Antibody Fv against a Chloroflexota galactosyldiacylglycerol synthase

The binder covers a patch of strands and neighbouring loops on galactosyldiacylglycerol synthase from Chloroflexota. The surface is rich in acidic side chains, with arginines and aromatic residues among them. The sequence used may be a single domain of the protein.

Target: MEYKIYNNESGELLGAINDTEMASLTSLLEEESAEDRDYYITADTVDYLEANGADAALVALLRKAVGGADGVEIRWSRAG

Starting Fv: VH: EVTLKESGPALVKPTQTLTLTCTFSGFPNLRKMGHLGWIRQPPGKALEWLANIGHSGITIYNPSLKNRLTISKDTSKNQVVLTMTNMDPVDTATYYCARFKPSSPSVWGQGTMVTVSS VL: DIQMTQSPSSLSASVGDRVTITCLASEDIDDFLAWYQQKPGKAPKLLIYAADKLQSGVPSRFSGSGSGTDYTLTISSLQPEDFATYYCQQLFSLRFTFGGGTKVEIK

The two are predicted to dock like this:
Amino acid sequence: MEYKIYNNESGELLGAINDTEMASLTSLLEEESAEDRDYYITADTVDYLEANGADAALVALLRKAVGGADGVEIRWSRAG
Amino acid sequence: EVTLKESGPALVKPTQTLTLTCTFSGFPNLRKMGHLGWIRQPPGKALEWLANIGHSGITIYNPSLKNRLTISKDTSKNQVVLTMTNMDPVDTATYYCARFKPSSPSVWGQGTMVTVSS
Amino acid sequence: DIQMTQSPSSLSASVGDRVTITCLASEDIDDFLAWYQQKPGKAPKLLIYAADKLQSGVPSRFSGSGSGTDYTLTISSLQPEDFATYYCQQLFSLRFTFGGGTKVEIK
């Protein structure tokens, strides 16, 4: 299964992740609703994910998405 | 529990600038607040989205009204503010504040009626 | 801009009828769609979010379906309290546009 990741501010497609990577996002970042398809990601968020076993490809995608900014809002959708 | 409440004038004269304030509360994590925005509805007509502002401060406007709208937020006051310039009687509507997250339930204020007349 | 074309603009139906209302998006909105019920003088009430998820407290006779550009709200057995106007809203783009509304009248 493939999930598309978008920058929620620009609409840019940032990349795609697999079921294991998606499970890392939903299980580690899920605090307010299990149905959320959007997350605010900071460098600290990415460090947290890496420390808790998220794979290198997911970590790299999210670090690139944050860049030098304070954070970025992302969303996901199931590929088509 | 997340709540939103609109405030502003009930009556505005043509050509004046409308300022509406949305006071929000109950977000356990402001980083997940999503987009706070404004929707209006003229009497008997459809809902029309106006503008929203995201957690990061990014503003997005209805292109047909972009030159008349400004949205800002002050998280220290738990407020989002909309200004709309050059008001006209056709802008008479109920104005709603709402929170949107694309795949989550929306939250709406009760709305505030704004009448534009001499 | 994503245009939401809602149909029909109005309909009349009897209590107990199955009612369907459709929304057609001008481009794929990937299930980022909500349905609202609105009664005169009231704020819109959320019925369905994420295309098919029923909001808490909404009767199970309401359901959402569809994907891509085509979405449907279904009321399986129309009740007298369902007289209202219904709106769809896309939330794929951050320009959260609405459909034009469907007025449902009870015969």
């Amino acid at each position: 299964m493939e999930y598309k990741i978008y920058n929620n501010e620009s609409g840019e497609l940032l990349g795609a992740i697999n079921d294991t990577e998606m499970a890392s996002l939903t299980s580690l970042l899920e605090e307010e609703s299990a149905e959320d398809r959007d997350y605010y990601i900071t460098a600290d968020t990415v460090d947290y994910l890496e420390a808790n076993g998220a794979d290198a490809a997911l970590v790299a995608l999210l670090r690139k998405a944050v860049g030098g900014a304070d954070g970025v809002e992302i969303r996901w959708s199931r590929a088509g | 529990e997340v709540t939103l409440k609109e405030s502003g004038p009930a009556l505005v004269k043509p050509t004046q600038t409308l300022t509406l304030t949305c006071t929000f509360s109950g977000f356990p994590n402001l980083r997940k607040m999503g987009h706070l925005g404004w929707i209006r509805q003229p009497p008997g007509k459809a809902l029309e989205w106006l503008a929203n502002i995201g957690h990061s401060g990014i503003t997005i406007y209805n292109p047909s009204l972009k030159n008349r709208l400004t949205i800002s937020k002050d998280t220290s006051k738990n407020q989002v503010v909309l200004t709309m310039t050059n008001m006209d009687p056709v802008d008479t509507a109920t104005y709603y504040c709402a929170r949107f997250k694309p795949s989550s339930p929306s939250v709406w204020g009760q709305g505030t009626m704004v009448t534009v007349s001499s | 801009d994503i245009q939401m074309t809602q149909s029909p603009s109005s309909l009349s139906a009897s209590v107990g009828d199955r009612v369907t209302i459709t929304c057609l998006a001008s481009e794929d909105i990937d299930d980022f769609l909500a349905w609202y019920q609105q009664k005169p003088g009231k704020a819109p009430k959320l019925l369905i979010y994420a295309a098919d998820k029923l909001q808490s407290g909404v009767p199970s006779r309401f359901s959402g379906s569809g994907s891509g550009t085509d979405y449907t709200l279904t009321i399986s057995s129309l009740q007298p309290e369902d007289f209202a106007t219904y709106y769809c809203q896309q939330l794929f783009s951050l320009r959260f546009t609405f459909g034009g509304g469907t007025k449902v009248e009870i015969k």

Numbering runs sequentially along each chain, not by an antibody scheme. All structures and binding outcomes here are computed, and none is measured. Each step modifies the parent, meaning the best design so far.

Step 1 pairs heavy G34→D in CDR-H1 with light A50→V in CDR-L2. Engineered into the parent, the swaps are predicted to loosen binding. Heavy G34 only grazes target E73, as light A50 does target R37, and the variant cannot be placed reliably on the target. An aspartate might repel the nearby glutamate, or the valine might crowd its surroundings, but their effects cannot be separated. Both are dropped.

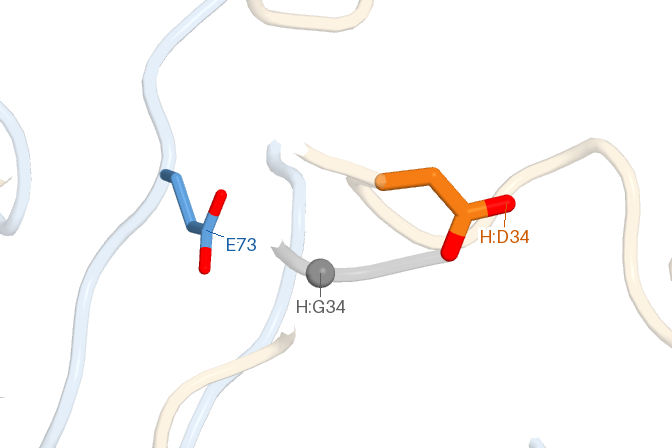
Heavy G34→D beside target E73, with the old side chain in gray, the new one in orange and the target in blue. Here and below, any dashes link polar atoms that lie close in one sampled model; the text follows the consensus of the predictions, so the two can differ.

Step 2 is light D31→E in CDR-L1. Carrying it, the modelled complex appears about as stable as the parent. The aspartate has no steady partner, while the longer glutamate reaches target R37 for a salt bridge. Heavy P102 also settles against target N8, but heavy K101 loses its salt bridge to target D38, so gains and losses may cancel. The parent stays.

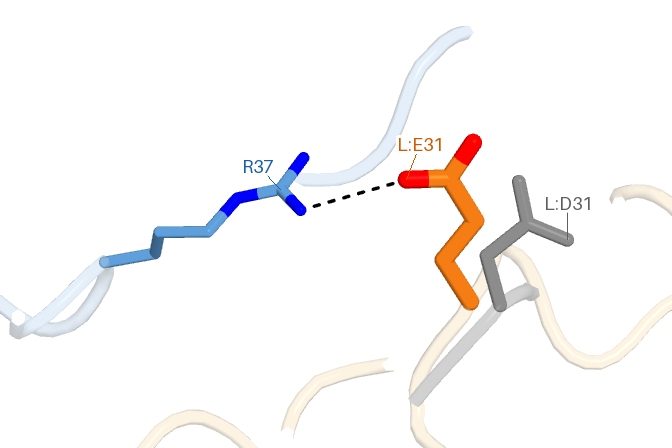
Light D31→E with target R37.

Step 3 is heavy K101→R in CDR-H3. Should the binder carry it, its affinity is expected to hold roughly steady. The lysine pairs with target D38, whereas the broader arginine head bridges target D38 and E73, and light L94 gains contact with target E9. The extra ion pair may only repay the cost of taking its charges out of water. The lysine is retained.

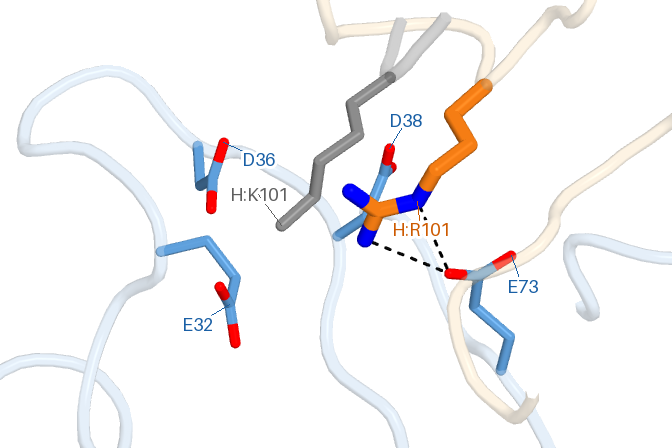
Heavy K101→R with target E32, D36, D38 and E73.

Step 4 combines heavy K101→N and heavy S103→Y in CDR-H3. This variant is predicted to bind less strongly. In the parent, heavy K101 pairs with target D38, and heavy S103 rests against target R37 and hydrogen-bonds to its backbone. No dependable bound structure emerges for the variant. Asparagine removes a charge and tyrosine adds bulk, but neither can be blamed alone, and both are discarded.

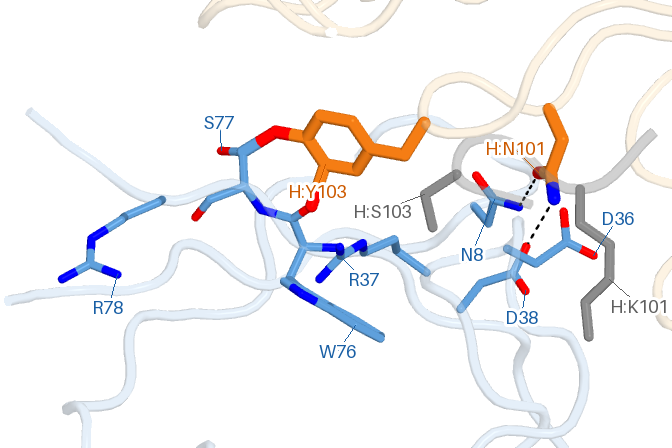
Heavy K101→N and S103→Y with target N8, D36 to D38 and W76 to R78.

Step 5 is heavy H55→M in CDR-H2. Built into the parent, it loosens predicted binding. The histidine makes no lasting contact with the target and the variant's placement is uncertain, so the contacts do not explain the loss. The histidine stays.

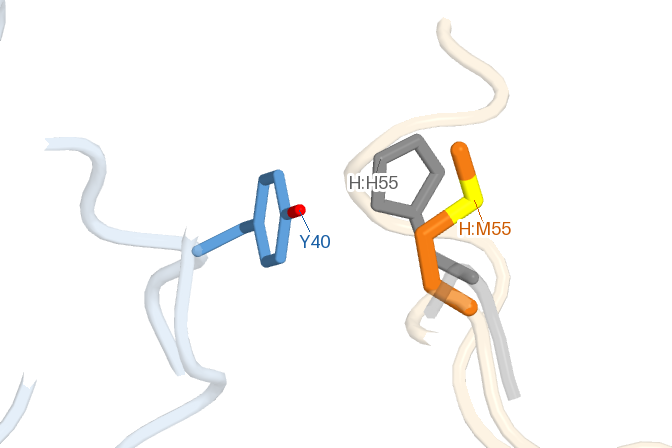
Heavy H55→M with target Y40.

Step 6 is light F32→Y in CDR-L1. With this swap, the computed complex appears more stable than the parent. The phenylalanine lies against target R75 and S77. Tyrosine lies against target R37 and R75 and hydrogen-bonds to the backbone of target W76, so its hydroxyl plausibly anchors a ring already suited to arginine neighbours. Elsewhere, light D30 gains a salt bridge to target R37, heavy H35 bonds to the backbone of target N8, and heavy I58 meets target S10, while heavy K101 lets go of target D38. This variant becomes the parent.

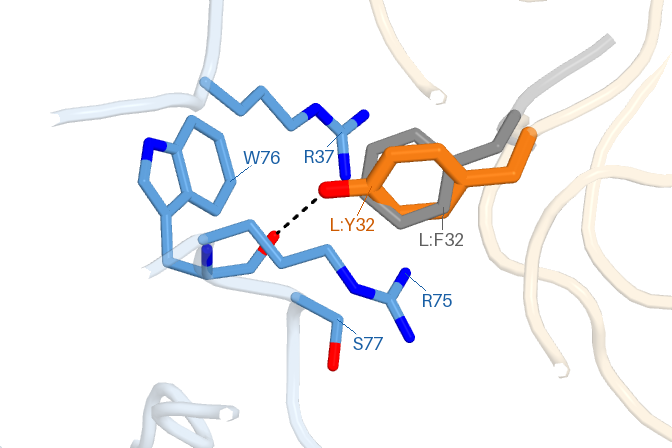
Light F32→Y with target R37, R75, W76 and S77.

Step 7 is heavy I58→V in CDR-H2. Should the binder carry it, its predicted affinity will stay about level. Both side chains sit against target E9 and S10, which suggests that isoleucine's extra carbon adds little. The swap is not taken up at this step.

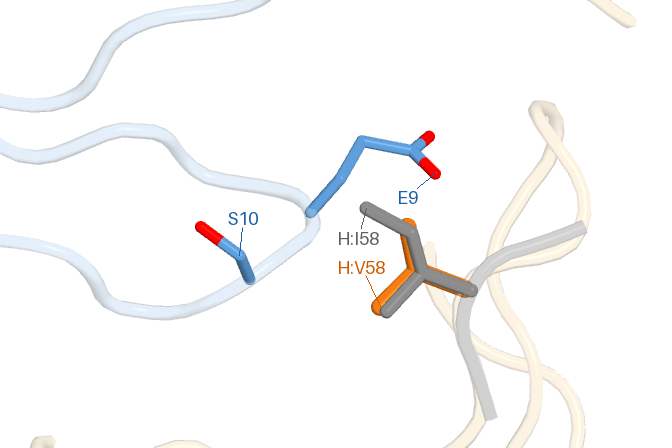
Heavy I58→V with target E9 and S10.

Step 8 is heavy I60→Y in CDR-H2. The variant is expected to bind far less strongly. The isoleucine only brushes target E9, and the tyrosine version has no trustworthy placement. A large ring may not fit beside this target loop, though no contact confirms that. The parent stays.

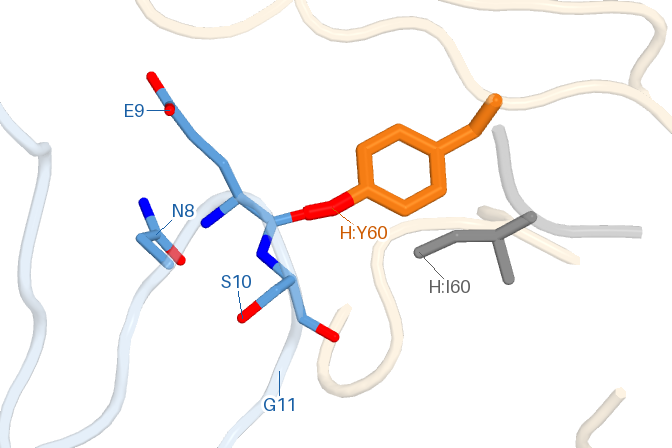
Heavy I60→Y with target N8, E9, S10 and G11.

Step 9 joins light D28→H and light D30→Y in CDR-L1. Introduced into the parent, they sharply loosen modelled binding. Light D28 has no steady partner, but light D30 makes a salt bridge and a backbone hydrogen bond with target R37, touches target S77 and R78, and bonds to the latter's backbone. The variant's binding mode is unresolved. Losing that network is a plausible cause, although neither swap is tested alone. Both are dropped.

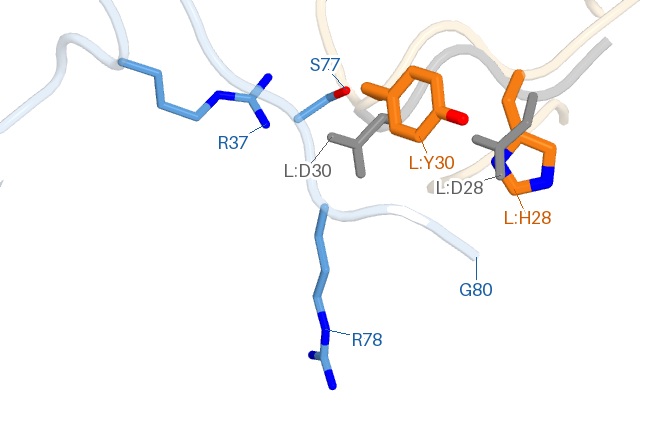
Light D28→H and D30→Y with target R37, S77, R78 and G80.

Step 10 is heavy S103→T. Carrying it, the modelled complex appears far less stable than the parent. In this parent the serine rests on target D36, and no reliable arrangement is found with threonine. Branching right next to the backbone may disturb the shape of CDR-H3, but the contacts leave so large a loss unexplained. The swap is discarded.

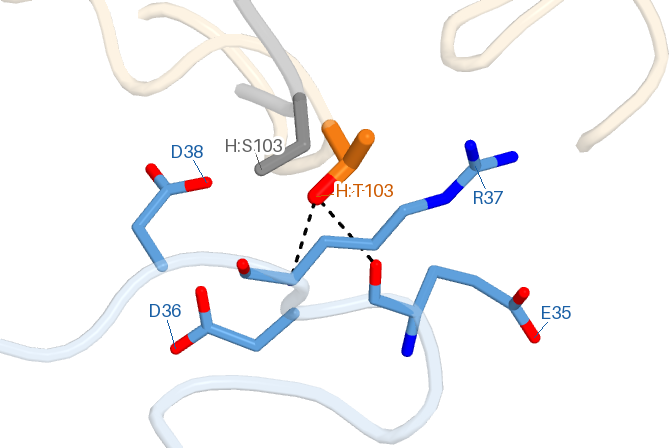
Heavy S103→T with target E35, D36, R37 and D38.

Step 11 is heavy K32→R in CDR-H1. Should the binder carry it, its affinity is predicted to rise. The lysine only skims target E32, Y40 and E73. Arginine forms salt bridges with target D38 and E73 and lies against target Y40, although heavy H35 loses its bond to target N8. Since the charge is unchanged, the gain probably comes from arginine's reach and its flat head, which suits both carboxylates and an aromatic ring. This variant becomes the parent.

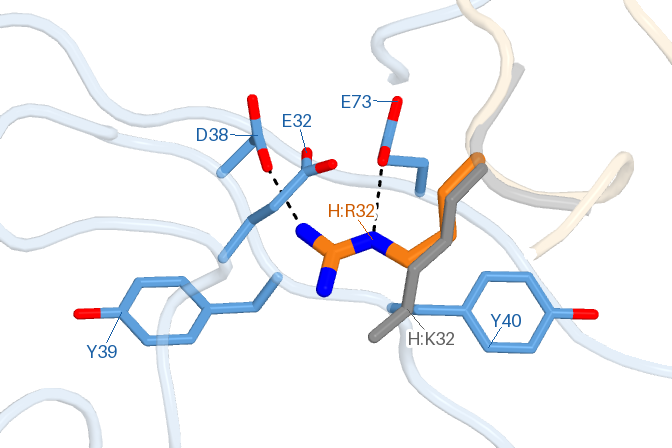
Heavy K32→R with target E32, D38, Y39, Y40 and E73.

Step 12 is heavy R32→Q. By prediction, this variant binds far less strongly. Glutamine gives up the salt bridges to target D38 and E73 and the contact with target Y40, and finds no steady replacement. Heavy H35 regains the backbone of target N8 and light L94 meets target E9, without making up the loss. A shorter, neutral side chain seems poorly matched to this acidic spot, and the arginine stays.

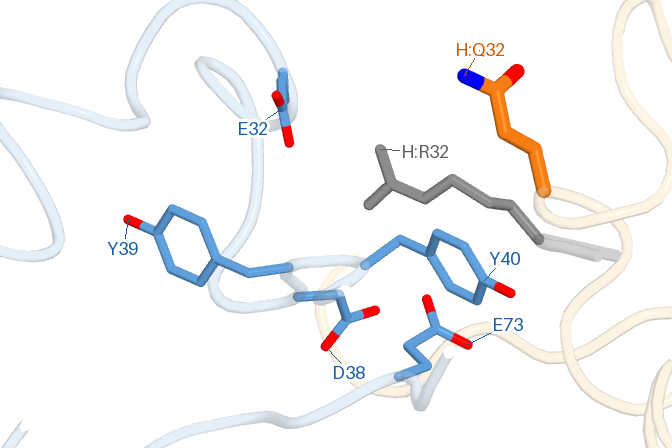
Heavy R32→Q with target E32, D38, Y39, Y40 and E73.

Step 13 combines heavy I58→V with heavy S103→W. Engineered into the parent, the pair tightens predicted binding. Valine keeps the contacts with target E9 and S10. The serine touches target R37 and bonds to its backbone, whereas tryptophan spreads over target D36 and R37 and bonds to the backbone of target E35. Light K53 gains a salt bridge to target E35, light D28 and F92 reach target A79, and light D30 stops packing against target S77. The broad indole, which can both pack and donate a hydrogen bond, is the likelier contributor, since the valine alone is neutral in step 7, though on an earlier parent. Both swaps are carried forward.

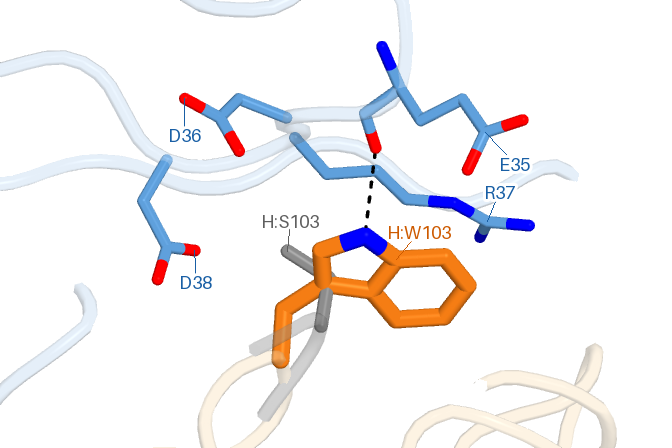
Heavy S103→W with target E35, D36, R37 and D38.

Step 14 pairs heavy G57→V in CDR-H2 with light Y32→F. Carrying both, the computed complex appears far less stable than the parent. The glycine makes only glancing contact with target E9, while the tyrosine lies against target R37 and R75 and bonds to the backbone of target W76. The variant cannot be positioned with confidence. Step 6 suggests that removing the hydroxyl has a cost, and valine may also strain the heavy loop, but their shares are unknown. Neither is kept.

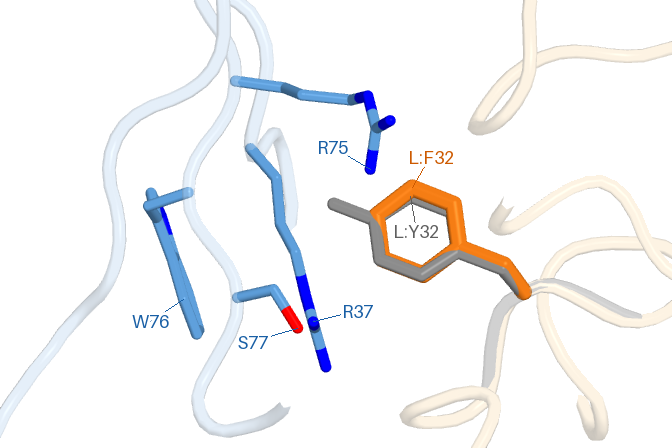
Light Y32→F, laid onto the parent's pose, with target R37, R75, W76 and S77.

Step 15 is light Y32→W. Should the binder carry it, its affinity is expected to fall steeply. Tyrosine fits against target R37 and R75 while bonding to the backbone of target W76, and tryptophan yields no convincing bound structure. Its ring is probably too large for the site and has no hydroxyl to make the same bond. The tyrosine stays.

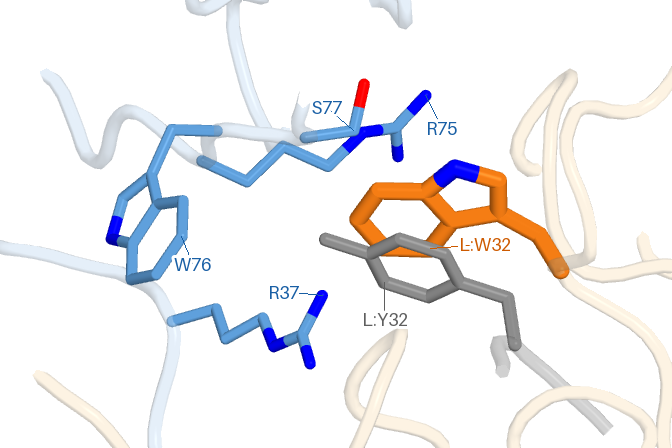
Light Y32→W with target R37, R75, W76 and S77.

The best design overall comes from step 13 and carries heavy K32→R, I58→V and S103→W with light F32→Y. It is predicted to bind far better than the start, and its interface is modelled with confidence.

Final Fv: VH: EVTLKESGPALVKPTQTLTLTCTFSGFPNLRRMGHLGWIRQPPGKALEWLANIGHSGVTIYNPSLKNRLTISKDTSKNQVVLTMTNMDPVDTATYYCARFKPWSPSVWGQGTMVTVSS VL: DIQMTQSPSSLSASVGDRVTITCLASEDIDDYLAWYQQKPGKAPKLLIYAADKLQSGVPSRFSGSGSGTDYTLTISSLQPEDFATYYCQQLFSLRFTFGGGTKVEIK

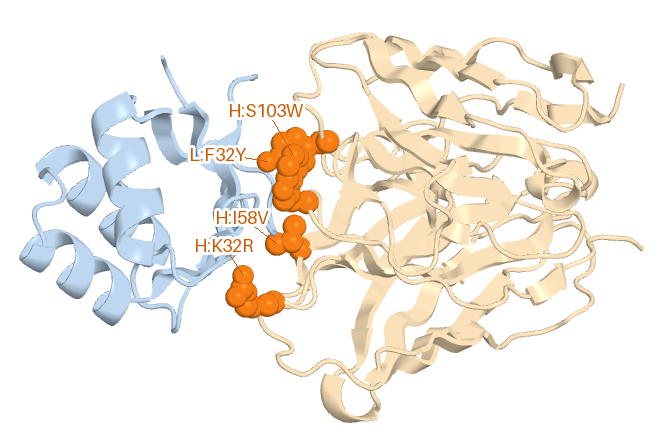
The whole final complex, with the target in pale blue, the binder in pale orange and the side chains that differ from the start as orange spheres.

On the heavy chain, the predictions favor arginine at position 32, which in the final complex lies against target Y40 and pairs with target E73. Heavy 101 serves the same acidic area, with lysine and arginine faring alike. Tryptophan at heavy 103, introduced alongside heavy V58, covers the target loop from E35 to R37, while heavy 58 accepts valine or isoleucine against target E9 and S10. On the light chain, they favor tyrosine at position 32, against target R37 and R75 and bonded to the backbone of target W76. They also support keeping light D30, which ends up paired with target R37 and R78.

The predictions disfavor glutamine at heavy 32, methionine at heavy 55, tyrosine at heavy 60, threonine at heavy 103, and phenylalanine or tryptophan at light 32. Enlarging heavy G34, heavy G57 or light A50 is suspect, though tested only in paired swaps. An added salt bridge is not enough by itself: the predicted gains come where a side chain both packs against the target and makes a specific polar contact.